Researcher: The target is the bacterial ribosomal protein S18 acetylase RimI. Its site sets exposed aromatic rings beside charged side chains and a glycine-rich loop with open backbone. How can one small binder satisfy both the greasy and the polar parts? These are the sequences, each numbered from its first residue.

Target sequence: MSMPVCAEPTARTAALRQLFAGDWRERPAALTLREETGHDLALLRSLYASTRSEELARSGWTDIQQQAFIDQQFNAQRSHYRQHYPGAVFFVIEHAGAGIGRLYLHWGREELRLMEITLLPDWRGRGVARQLMRQMLDWSAERSLPITLHVEPFNPAHAWYLRLGFDTLEVRGVYHFMRRAPQG

Starting binder: MKKELFKKLYEFFKKLSKEEQFEEFIDSTHSAMVSDDPEILEAYKVYNVALFFVMFGIDPEKYLKQ

Here is the predicted structure of the unmutated complex.
């Protein structure tokens, strides 16, 4: 289904929910995207916690303090995304029926915003994120819709996005606004 | 070197306002943790530790003396 860049927000959200049906099945793993539900909270918390392990190991905090911190920050992040991106779609990434990650997207009037991509540790370094990003770039080319994101100037992801063909369009104080043109 | 990268990032984050640090922390979890480039993954781990130390007032020598 092809949606114009001027489509109504609910139509864009619905189209985004169907974005990856069938397109993910042959590389390097067969992946399915489905919208998260309340049944996914344990997975989503585990995904968040897995991104904080290095700094928490060095915090000097007890396990109880670390778990309370993870709970607080996980909930704060969820609230932050919903507040700043009304109409976003919050996908769980599945492999063989099991949740392995999350992918959060917002189809705005003139762009596809990549809000979040996280994989469980056992699924990192296997080409999954590259597969997802490639399929998003193909989708972007088909619809002439750029993909955008924000990245901080010293964030190492900056180099990764440059390799994927993103360009820095604007420096906003300490942030780089990056954009990948749909035809490359 | 990880220690040199940490010092650079710590000093950078220390210059941010508390609001800017918070926005960085909330949004900093995506993408680099899923990279299959080991250099990028290691740099991102150092990035996260430096920001966390600044935000929560942890003595940077706890990293630098390892």
């Amino acid at each position: 289904m092809s949606m114009p860049v001027c489509a109504e927000p609910t139509a864009r959200t619905a189209a985004l929910r169907q974005l990856f049906a069938g397109d993910w099945r042959e590389r390097p793993a067969a992946l399915t995207l489905r919208e998260e539900t309340g049944h996914d909270l344990a997975l989503l918390r585990s995904l968040y916690a897995s991104t904080r392990s290095e700094e928490l190991a060095r915090s000097g905090w007890t396990d109880i303090q670390q778990q309370a911190f993870i709970d607080q920050q996980f909930n704060a992040q969820r609230s932050h995304y919903r507040q700043h991106y009304p109409g976003a779609v919050f996908f769980v990434i599945e492999h063989a029926g099991a949740g392995i990650g999350r992918l959060y997207l917002h189809w705005g009037r003139e762009e596809l915003r990549l809000m979040e991509i996280t994989l469980l540790p056992d699924w990192r370094g296997r080409g999954v994120a590259r597969q997802l990003m490639r399929q998003m770039l193909d989708w972007s080319a088909e619809r002439s819709l750029p993909i955008t994101l924000h990245v901080e100037p010293f964030n190492p992801a900056h180099a990764w996005y440059l390799r994927l063909g993103f360009d820095t369009l604007e420096v906003r104080g300490v942030y780089h606004f990056m954009r990948r043109a749909p035809q490359g | 070197m990880k220690k040199e990268l940490f010092k650079k990032l710590y000093e950078f984050f220390k210059k941010l306002s508390k609001e800017e640090q918070f926005e960085e922390f909330i949004d900093s979890t995506h993408s680099a943790m899923v990279s299959d480039d080991p250099e990028i993954l290691e740099a991102y781990k150092v990035y996260n530790v430096a920001l966390f130390f600044v935000m929560f007032g942890i003595d940077p020598e706890k990293y630098l003396k390892q």

Modeller: It needs nonpolar side chains over the rings and polar ones where the target offers charge or bare backbone. All structures and binding effects discussed here are computational predictions; no experimental measurements stand behind them.

Researcher: How would D27M/S35F change the binder's engagement with the target? Asp27, on the binder's second helix, hydrogen-bonds to the target's His80. Ser35, in the following loop, only grazes the target's Gly125 and Trp160.

Modeller: The mutant is predicted to strengthen engagement, and it becomes the working design. Met27 now rests on the target's Tyr81, while Phe35 covers Ala157 and Trp160. Greasy side chains probably suit these neighbours better, but the two mutations arrive together, so neither can claim the gain.

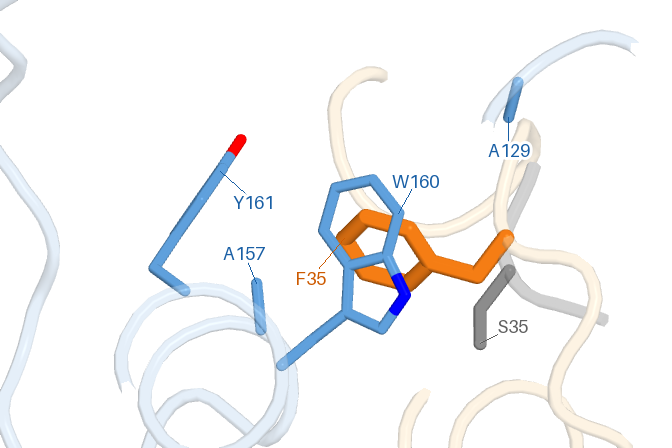
S35F in close-up, with the old side chain in gray, the new one in orange and the target's Ala129, Ala157, Trp160 and Tyr161 in blue. Here and below, any dashes link polar atoms that lie close in one sampled model; the text goes by what most predictions agree on, which may be fewer bonds.

Researcher: Does D36A/Q66K weaken the interaction between the binder and the target? The side chain of Asp36, in the binder's loop, hydrogen-bonds to the target's backbone at Gly125, Arg126, Gly127 and Arg130. Gln66, at the binder's end, lies loosely near Arg58.

Modeller: Yes, the predicted interaction is weaker, so D27M/S35F remains the working design. Ala36 keeps contact only with the target's Gly125, and Lys66 brings a positive charge near the positive Arg58. Alanine cannot make the side-chain hydrogen bonds, which probably hurts, though the share due to Lys66 is unknown.

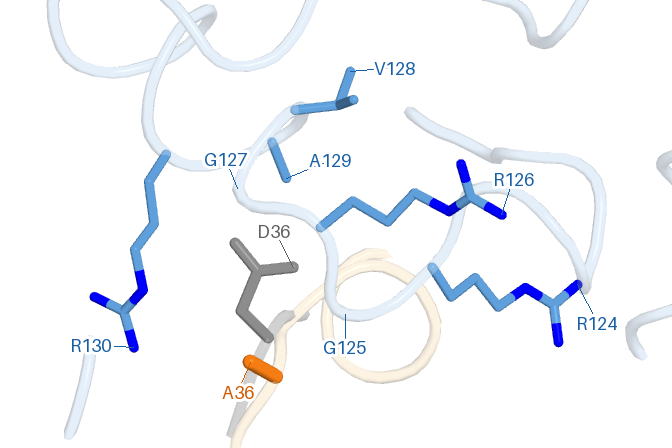
D36A in close-up, with the target's loop from Arg124 to Arg130.

Researcher: Explain how Y44W/F52H changes binding to the target. Both residues sit on the binder's third helix: Tyr44 lies against the target's Asn155 and Pro156, and Phe52 against Glu55, Leu56, Ser59, Trp61 and Phe69.

Modeller: It erodes predicted binding badly, and the working design is kept. The mutant has no reliably placed complex, so no new contacts can be read. Putting a more polar ring among Leu56, Trp61 and Phe69 is a plausible cause, but this pair cannot separate His52 from Trp44.

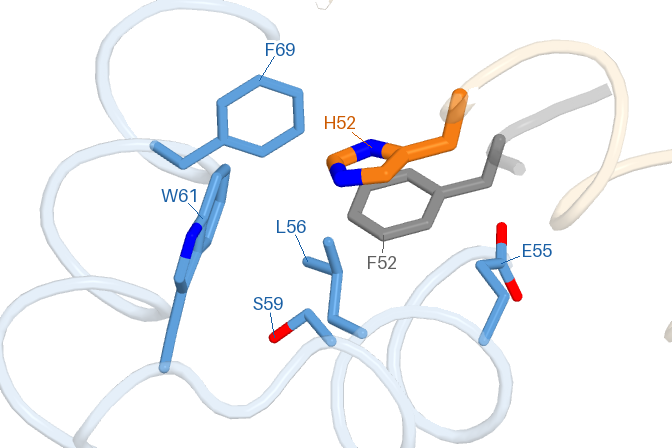
F52H in close-up, with the target's Glu55, Leu56, Ser59, Trp61 and Phe69.

Researcher: Is it true that E23P/K45F would leave binding to the target unaffected? Glu23, on the second helix, lightly meets the target's Tyr175; Lys45, on the third, lies along Glu54.

Modeller: No, binding is predicted to drop sharply, so this mutant is set aside. Again the model cannot place the binder with confidence. Proline tends to disrupt helices, which may be the trouble, but Phe45 also removes a positive charge beside the target's acidic Glu54, and the two effects are not separated.

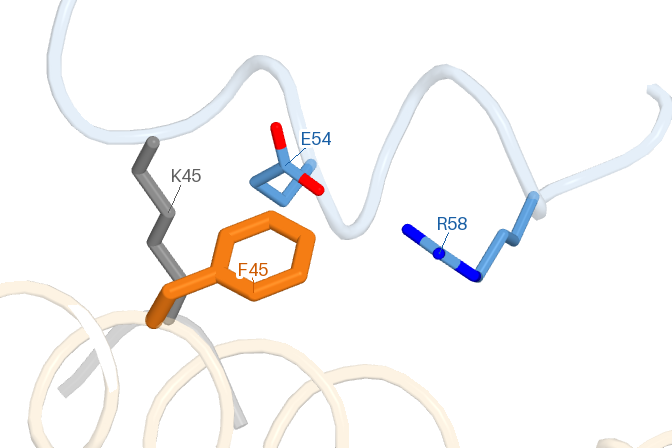
K45F in close-up, with the mutant laid onto the working design's pose beside the target's Glu54 and Arg58.

Researcher: My supervisor wants this checked: is the V49M version a better binder than the working design? Val49, on the third helix, touches the target's Glu54, Glu55 and Arg58.

Modeller: No, they are predicted to be on par, and the working design does not change. Met49 meets the same three target residues. Elsewhere, the binder's Lys45 gains a salt bridge with Glu54, while Asp36 loses its packing against Gly127. One nonpolar side chain seems to replace another here without much consequence.

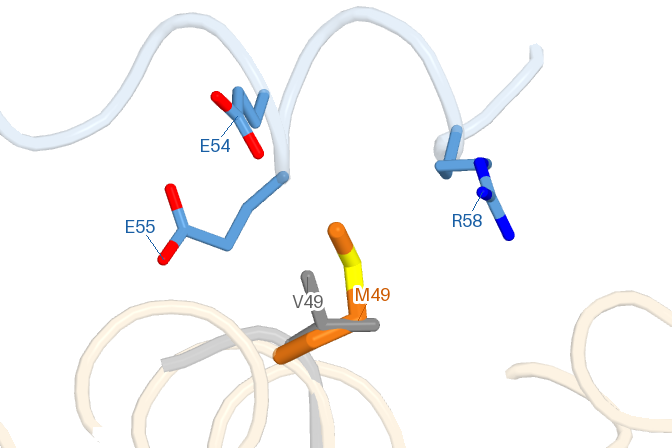
V49M in close-up, with the target's Glu54, Glu55 and Arg58.

Researcher: Would swapping the working design for the F25Y/H30N mutant improve our hit against the target? Phe25, on the second helix, lies over the target's Arg52, Phe69 and Gln73, and its backbone hydrogen-bonds to Arg52. His30, in the loop, rests on Glu116.

Modeller: Yes, a large improvement is predicted, and this mutant becomes the working design. Tyr25 keeps all those contacts and adds a hydrogen bond to the target's Glu55. Asn30 has only light contacts, around Tyr81, Met115, Glu116 and Glu152. Nearby, the binder's Glu24 gains a hydrogen bond to Tyr175 and Thr29 one to Glu116. Tyrosine's added polar group probably helps beside Glu55, but the pair does not show how much Asn30 contributes.

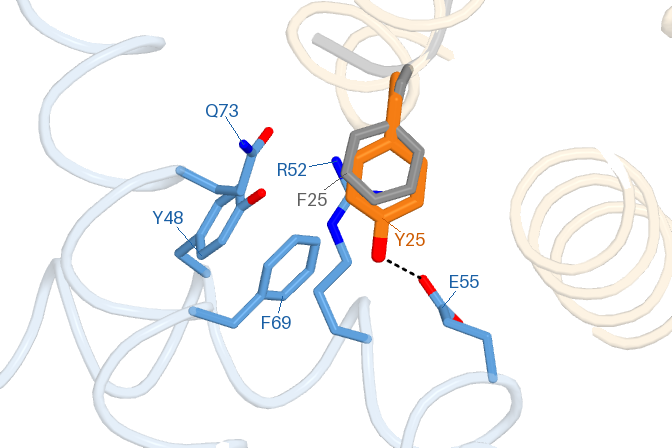
F25Y in close-up, with the target's Tyr48, Arg52, Glu55, Phe69 and Gln73.

Researcher: How would S31G change the binder's engagement with the target? Ser31, in the loop between the second and third helices, comes only marginally near the target's Ile117.

Modeller: It is predicted to weaken engagement severely, so the working design stands. The mutant loses a dependable pose. So slight a contact does not explain so large a loss; glycine's extra flexibility may unsettle the loop, but that is only an inference.

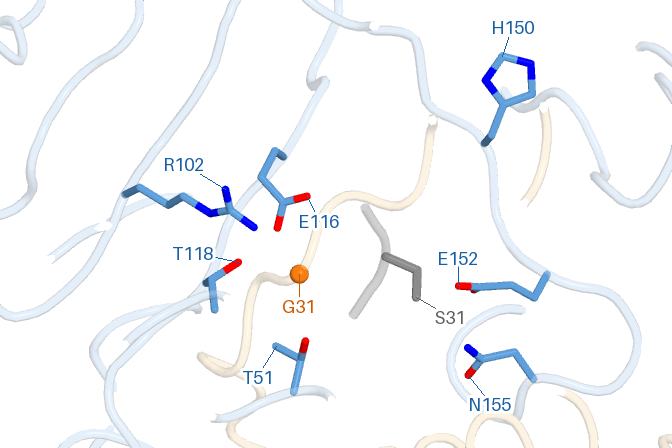
S31G in close-up, with the mutant laid onto the working design's pose near the target's Thr51, Arg102, Glu116, Thr118, His150, Glu152 and Asn155.

Researcher: Does L9M/K45D weaken the interaction between the binder and the target? Leu9, on the first helix, covers the target's Phe154, and Lys45 lies along Glu54.

Modeller: No, the predicted interaction is essentially unaffected, and the working design is retained. Met9 still covers Phe154. Asp45 stays against Glu54 despite the matching negative charges. Ser31 gains a hydrogen bond to the target's Tyr161, and Asp36 gains one through its backbone to Arg130; these may offset the poorer charge match.

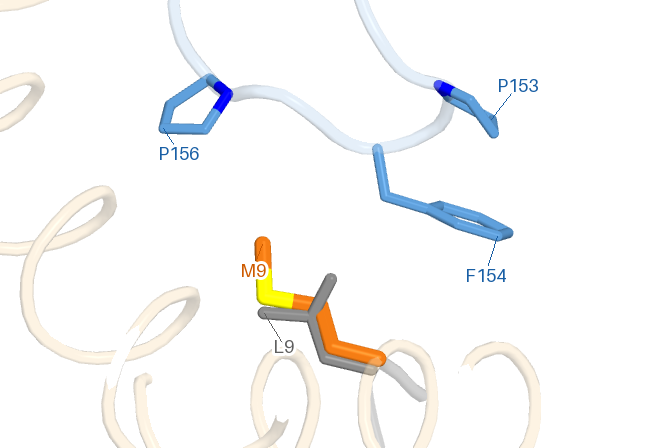
L9M in close-up, with the target's Pro153, Phe154 and Pro156.

Researcher: Explain how M27V changes binding to the target. Met27, on the second helix, touches the target's His80 and Tyr81.

Modeller: It erodes predicted binding heavily, so methionine stays in the working design. No trustworthy pose remains to show what Val27 touches. Valine is shorter and probably reaches these rings less well, but that alone hardly accounts for losing the whole pose.

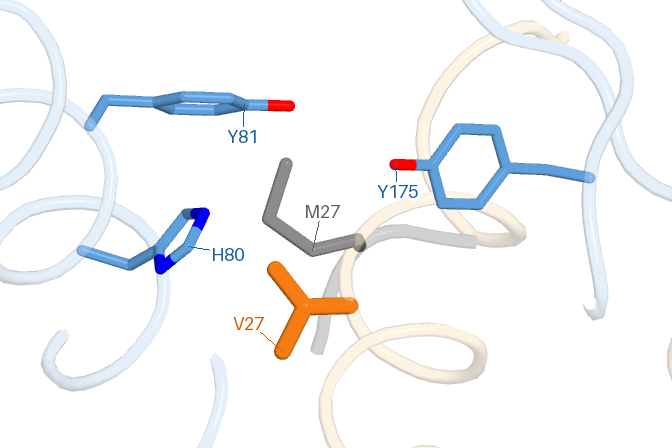
M27V in close-up, with the target's His80, Tyr81 and Tyr175.

Researcher: Is it true that K45R would leave binding to the target unaffected? Lys45 still lies along the target's Glu54.

Modeller: Yes, predicted binding is essentially unchanged, and the working design keeps its lysine. Arg45 has the same contact and the same positive charge, which probably explains the tie. Small gains elsewhere, Met33 against Tyr161 and an Asp36 side-chain hydrogen bond to the backbone of Val128, do not lift the result.

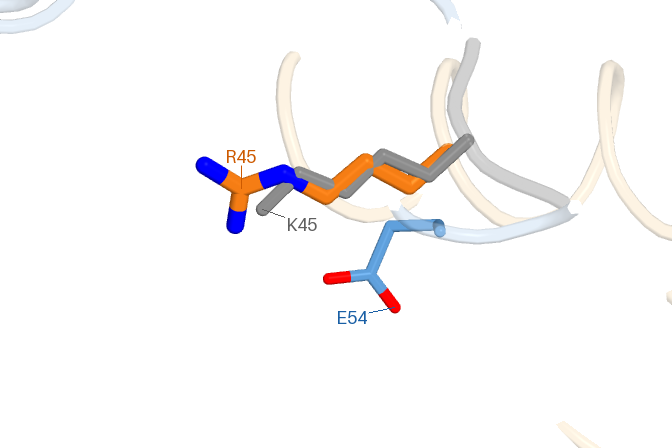
K45R in close-up, with the target's Glu54.

Researcher: Is the S31F/Y44E mutant a better binder than the working design? Ser31 only skims the target's Ile117, and Tyr44, on the third helix, now lightly touches Thr51.

Modeller: No, the two are predicted to be level, so the working design carries on. Phe31 gains contact with the target's Glu152 and Asn155, whereas Glu44 has no lasting contact. The added ring finds mostly polar company, which may be why it brings no net benefit.

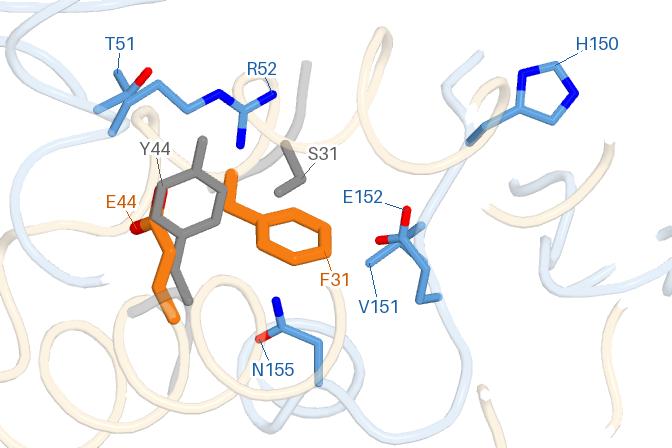
S31F/Y44E in close-up, with the target's Thr51, Arg52, His150, Val151, Glu152 and Asn155.

Researcher: Would replacing the working design with the V34T mutant improve our hit? Val34, in the binder's loop, has no steady contact with the target in the current model.

Modeller: Yes, an improvement is predicted, and V34T joins the working design. Thr34 has no steady contact either. Around it, Met33 reaches the target's Arg130, Phe35 reaches Leu119, and Asp36's side chain hydrogen-bonds to the backbone of Val128; Met27 loses Tyr81 and Thr29 loses Tyr48. The direct contacts do not explain the gain, though a more polar side chain may suit a position that is not buried against the target.

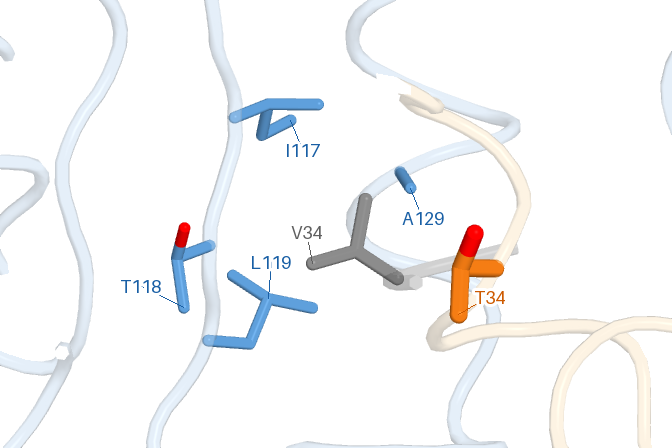
V34T in close-up, with the target's Ile117, Thr118, Leu119 and Ala129.

Researcher: How would F56P/Y63F change the binder's engagement with the target? Phe56, on the third helix, covers the target's Trp61 and Phe69; Tyr63, on the fourth, lies against Arg58.

Modeller: The prediction is much weaker engagement, so neither mutation is adopted. The binder shifts its pose: Pro56 has no steady contact, and Phe63 moves to Ala68, Phe69 and Gln72. Losing an aromatic side chain over Trp61 and Phe69 is a likely cost, but the pair does not isolate it.

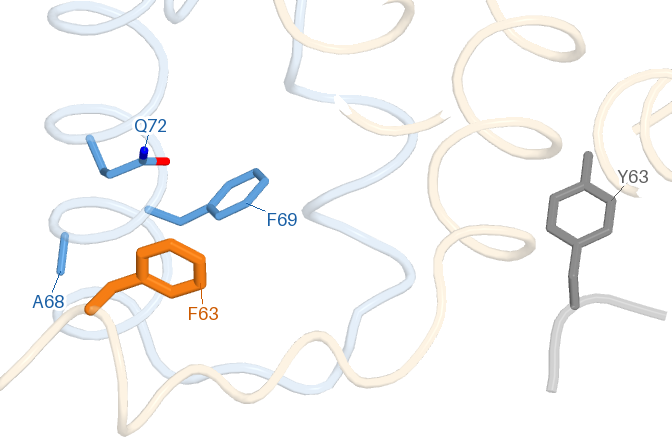
Y63F in close-up, with the old binder laid onto the new pose beside the target's Ala68, Phe69 and Gln72.

Researcher: Does D36E/F52Y weaken the interaction between the binder and the target? Asp36's side chain hydrogen-bonds to the target's backbone from Gly125 through Arg130, and Phe52 still sits among Glu55, Leu56, Ser59, Trp61 and Phe69.

Modeller: Yes, by a wide margin in the predictions, and the working design is unaltered. Glu36 keeps the backbone hydrogen bonds from Arg126 to Ala129 but loses those to Gly125 and Arg130. Tyr52 retains only Glu55. The added hydroxyl may fit poorly in a greasy setting, though the longer Glu36 could share the blame.

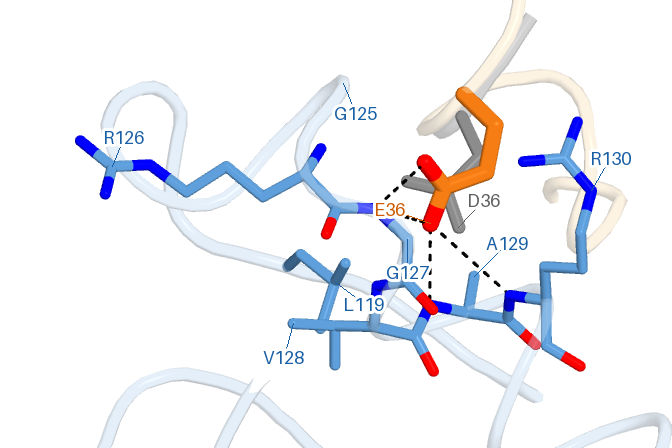
D36E in close-up, with the target's Leu119 and its loop from Gly125 to Arg130.

Researcher: Explain what F52H alone does to binding. Phe52 has the same five target neighbours as before.

Modeller: It erodes predicted binding strongly, so phenylalanine remains. His52 keeps Glu55 and Trp61 but loses Leu56, Ser59 and Phe69, and the binder's Tyr25 also loses its hydrogen bond to Glu55. With no partner mutation, the loss belongs to this change; histidine's greater polarity is the likely reason.

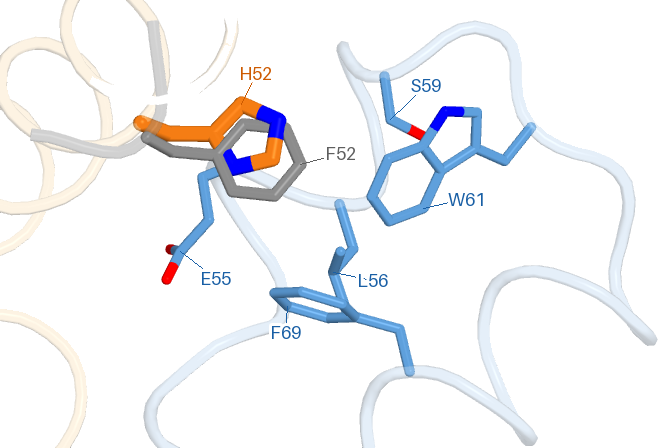
F52H as a single mutation in close-up, with the target's Glu55, Leu56, Ser59, Trp61 and Phe69.

Researcher: Is it true that Y25M would leave binding to the target unaffected? Tyr25 touches Arg52, Glu55, Phe69 and Gln73, with a side-chain hydrogen bond to Glu55 and a backbone one to Arg52.

Modeller: No, binding is predicted to drop, and the working design keeps tyrosine. Met25 retains the backbone hydrogen bond and contact with Phe69, but nothing with Glu55. Methionine has neither the ring nor the hydroxyl, and losing them probably accounts for the decline.

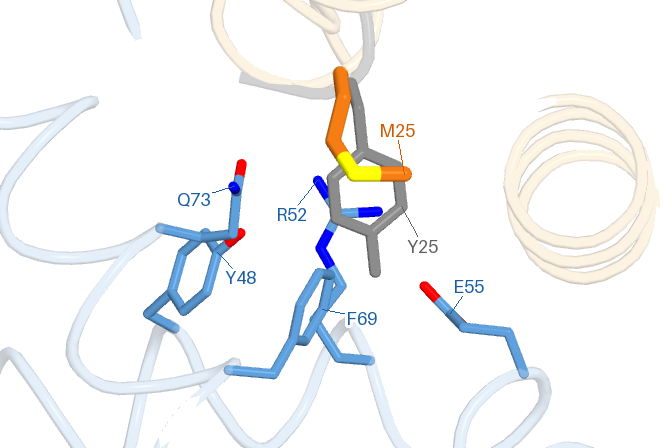
Y25M in close-up, with the target's Tyr48, Arg52, Glu55, Phe69 and Gln73.

Researcher: Is the N30L/K45R version a better binder than the working design? Asn30, in the loop, lightly meets the target's Glu116 and His150, while Lys45 lies along Glu54.

Modeller: No, it is predicted to be a poorer binder, so it is not carried forward. Leu30 gains contact with Met115 and Glu116; Arg45 keeps Glu54 but comes near the like-charged Arg124. K45R alone was neutral in an earlier working design, so suspicion falls on a greasy leucine beside acidic Glu116, without proof.

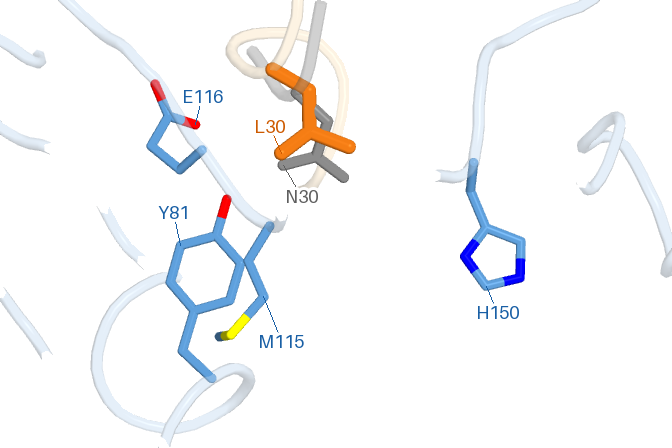
N30L in close-up, with the target's Tyr81, Met115, Glu116 and His150.

Researcher: Would swapping the working design for the E39D/F52V mutant improve our hit? Glu39, on the third helix, slightly touches the target's Pro156; Phe52 keeps its place near Leu56, Trp61 and Phe69.

Modeller: No, a severe setback is predicted, and the working design holds. The binder has no settled pose, so new contacts cannot be described. Valine is much smaller than phenylalanine and probably fills this area poorly, though E39D is not separated from it.

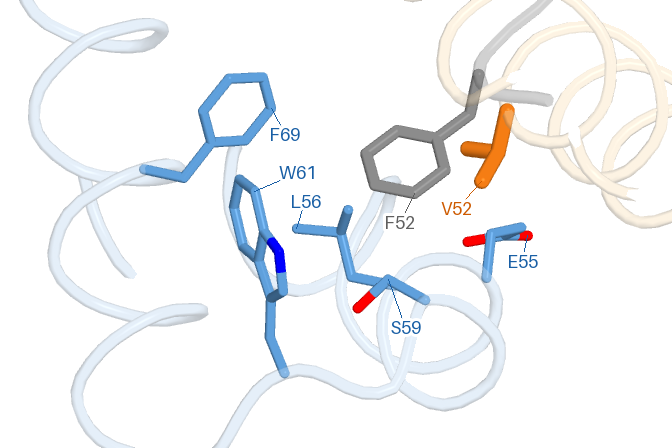
F52V in close-up, with the target's Glu55, Leu56, Ser59, Trp61 and Phe69.

Researcher: Which design is the overall best, then?

Modeller: The working design that carries F25Y, D27M, H30N, V34T and S35F. It is predicted to bind far better than the starting binder.

Final binder: MKKELFKKLYEFFKKLSKEEQFEEYIMSTNSAMTFDDPEILEAYKVYNVALFFVMFGIDPEKYLKQ

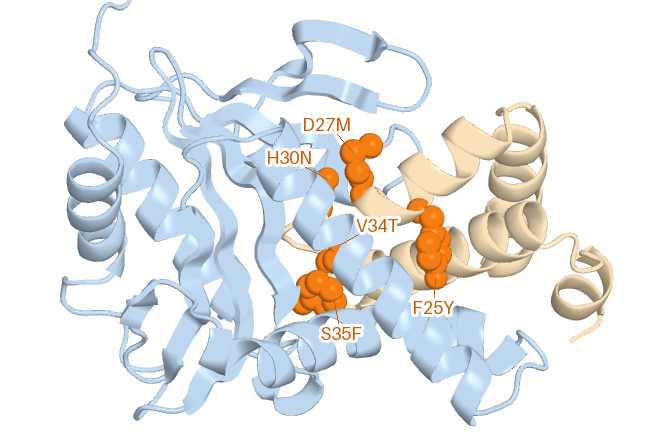
The whole final complex, with the target in pale blue, the binder in pale orange and the side chains that differ from the start as orange spheres.

Researcher: What does this target want from a binder?

Modeller: The predictions favor phenylalanine at binder position 52, facing the target's Leu56, Trp61 and Phe69. Histidine alone fails badly there, and tyrosine and valine do so in company. An aromatic residue at 56 probably supports the same area. At 25, tyrosine is favored: it covers Phe69 and hydrogen-bonds to Glu55.

Aspartate at 36 appears to suit the exposed backbone of the target's glycine-rich loop; alanine and glutamate both accompany losses, though never alone. Methionine at 27 is favored over valine near His80, and phenylalanine at 35 arrived with it in a gain that cannot be divided. Threonine is favored at 34, for reasons the contacts leave open.

Other positions are more forgiving. Methionine replaces Val49 at no predicted cost, and Leu9 too when paired with K45D. Position 45 accepts lysine or arginine, and even aspartate in that pair. The predictions advise against glycine at 31, and give reason for caution with proline in the helices and leucine at 30, where the evidence comes only from paired mutations.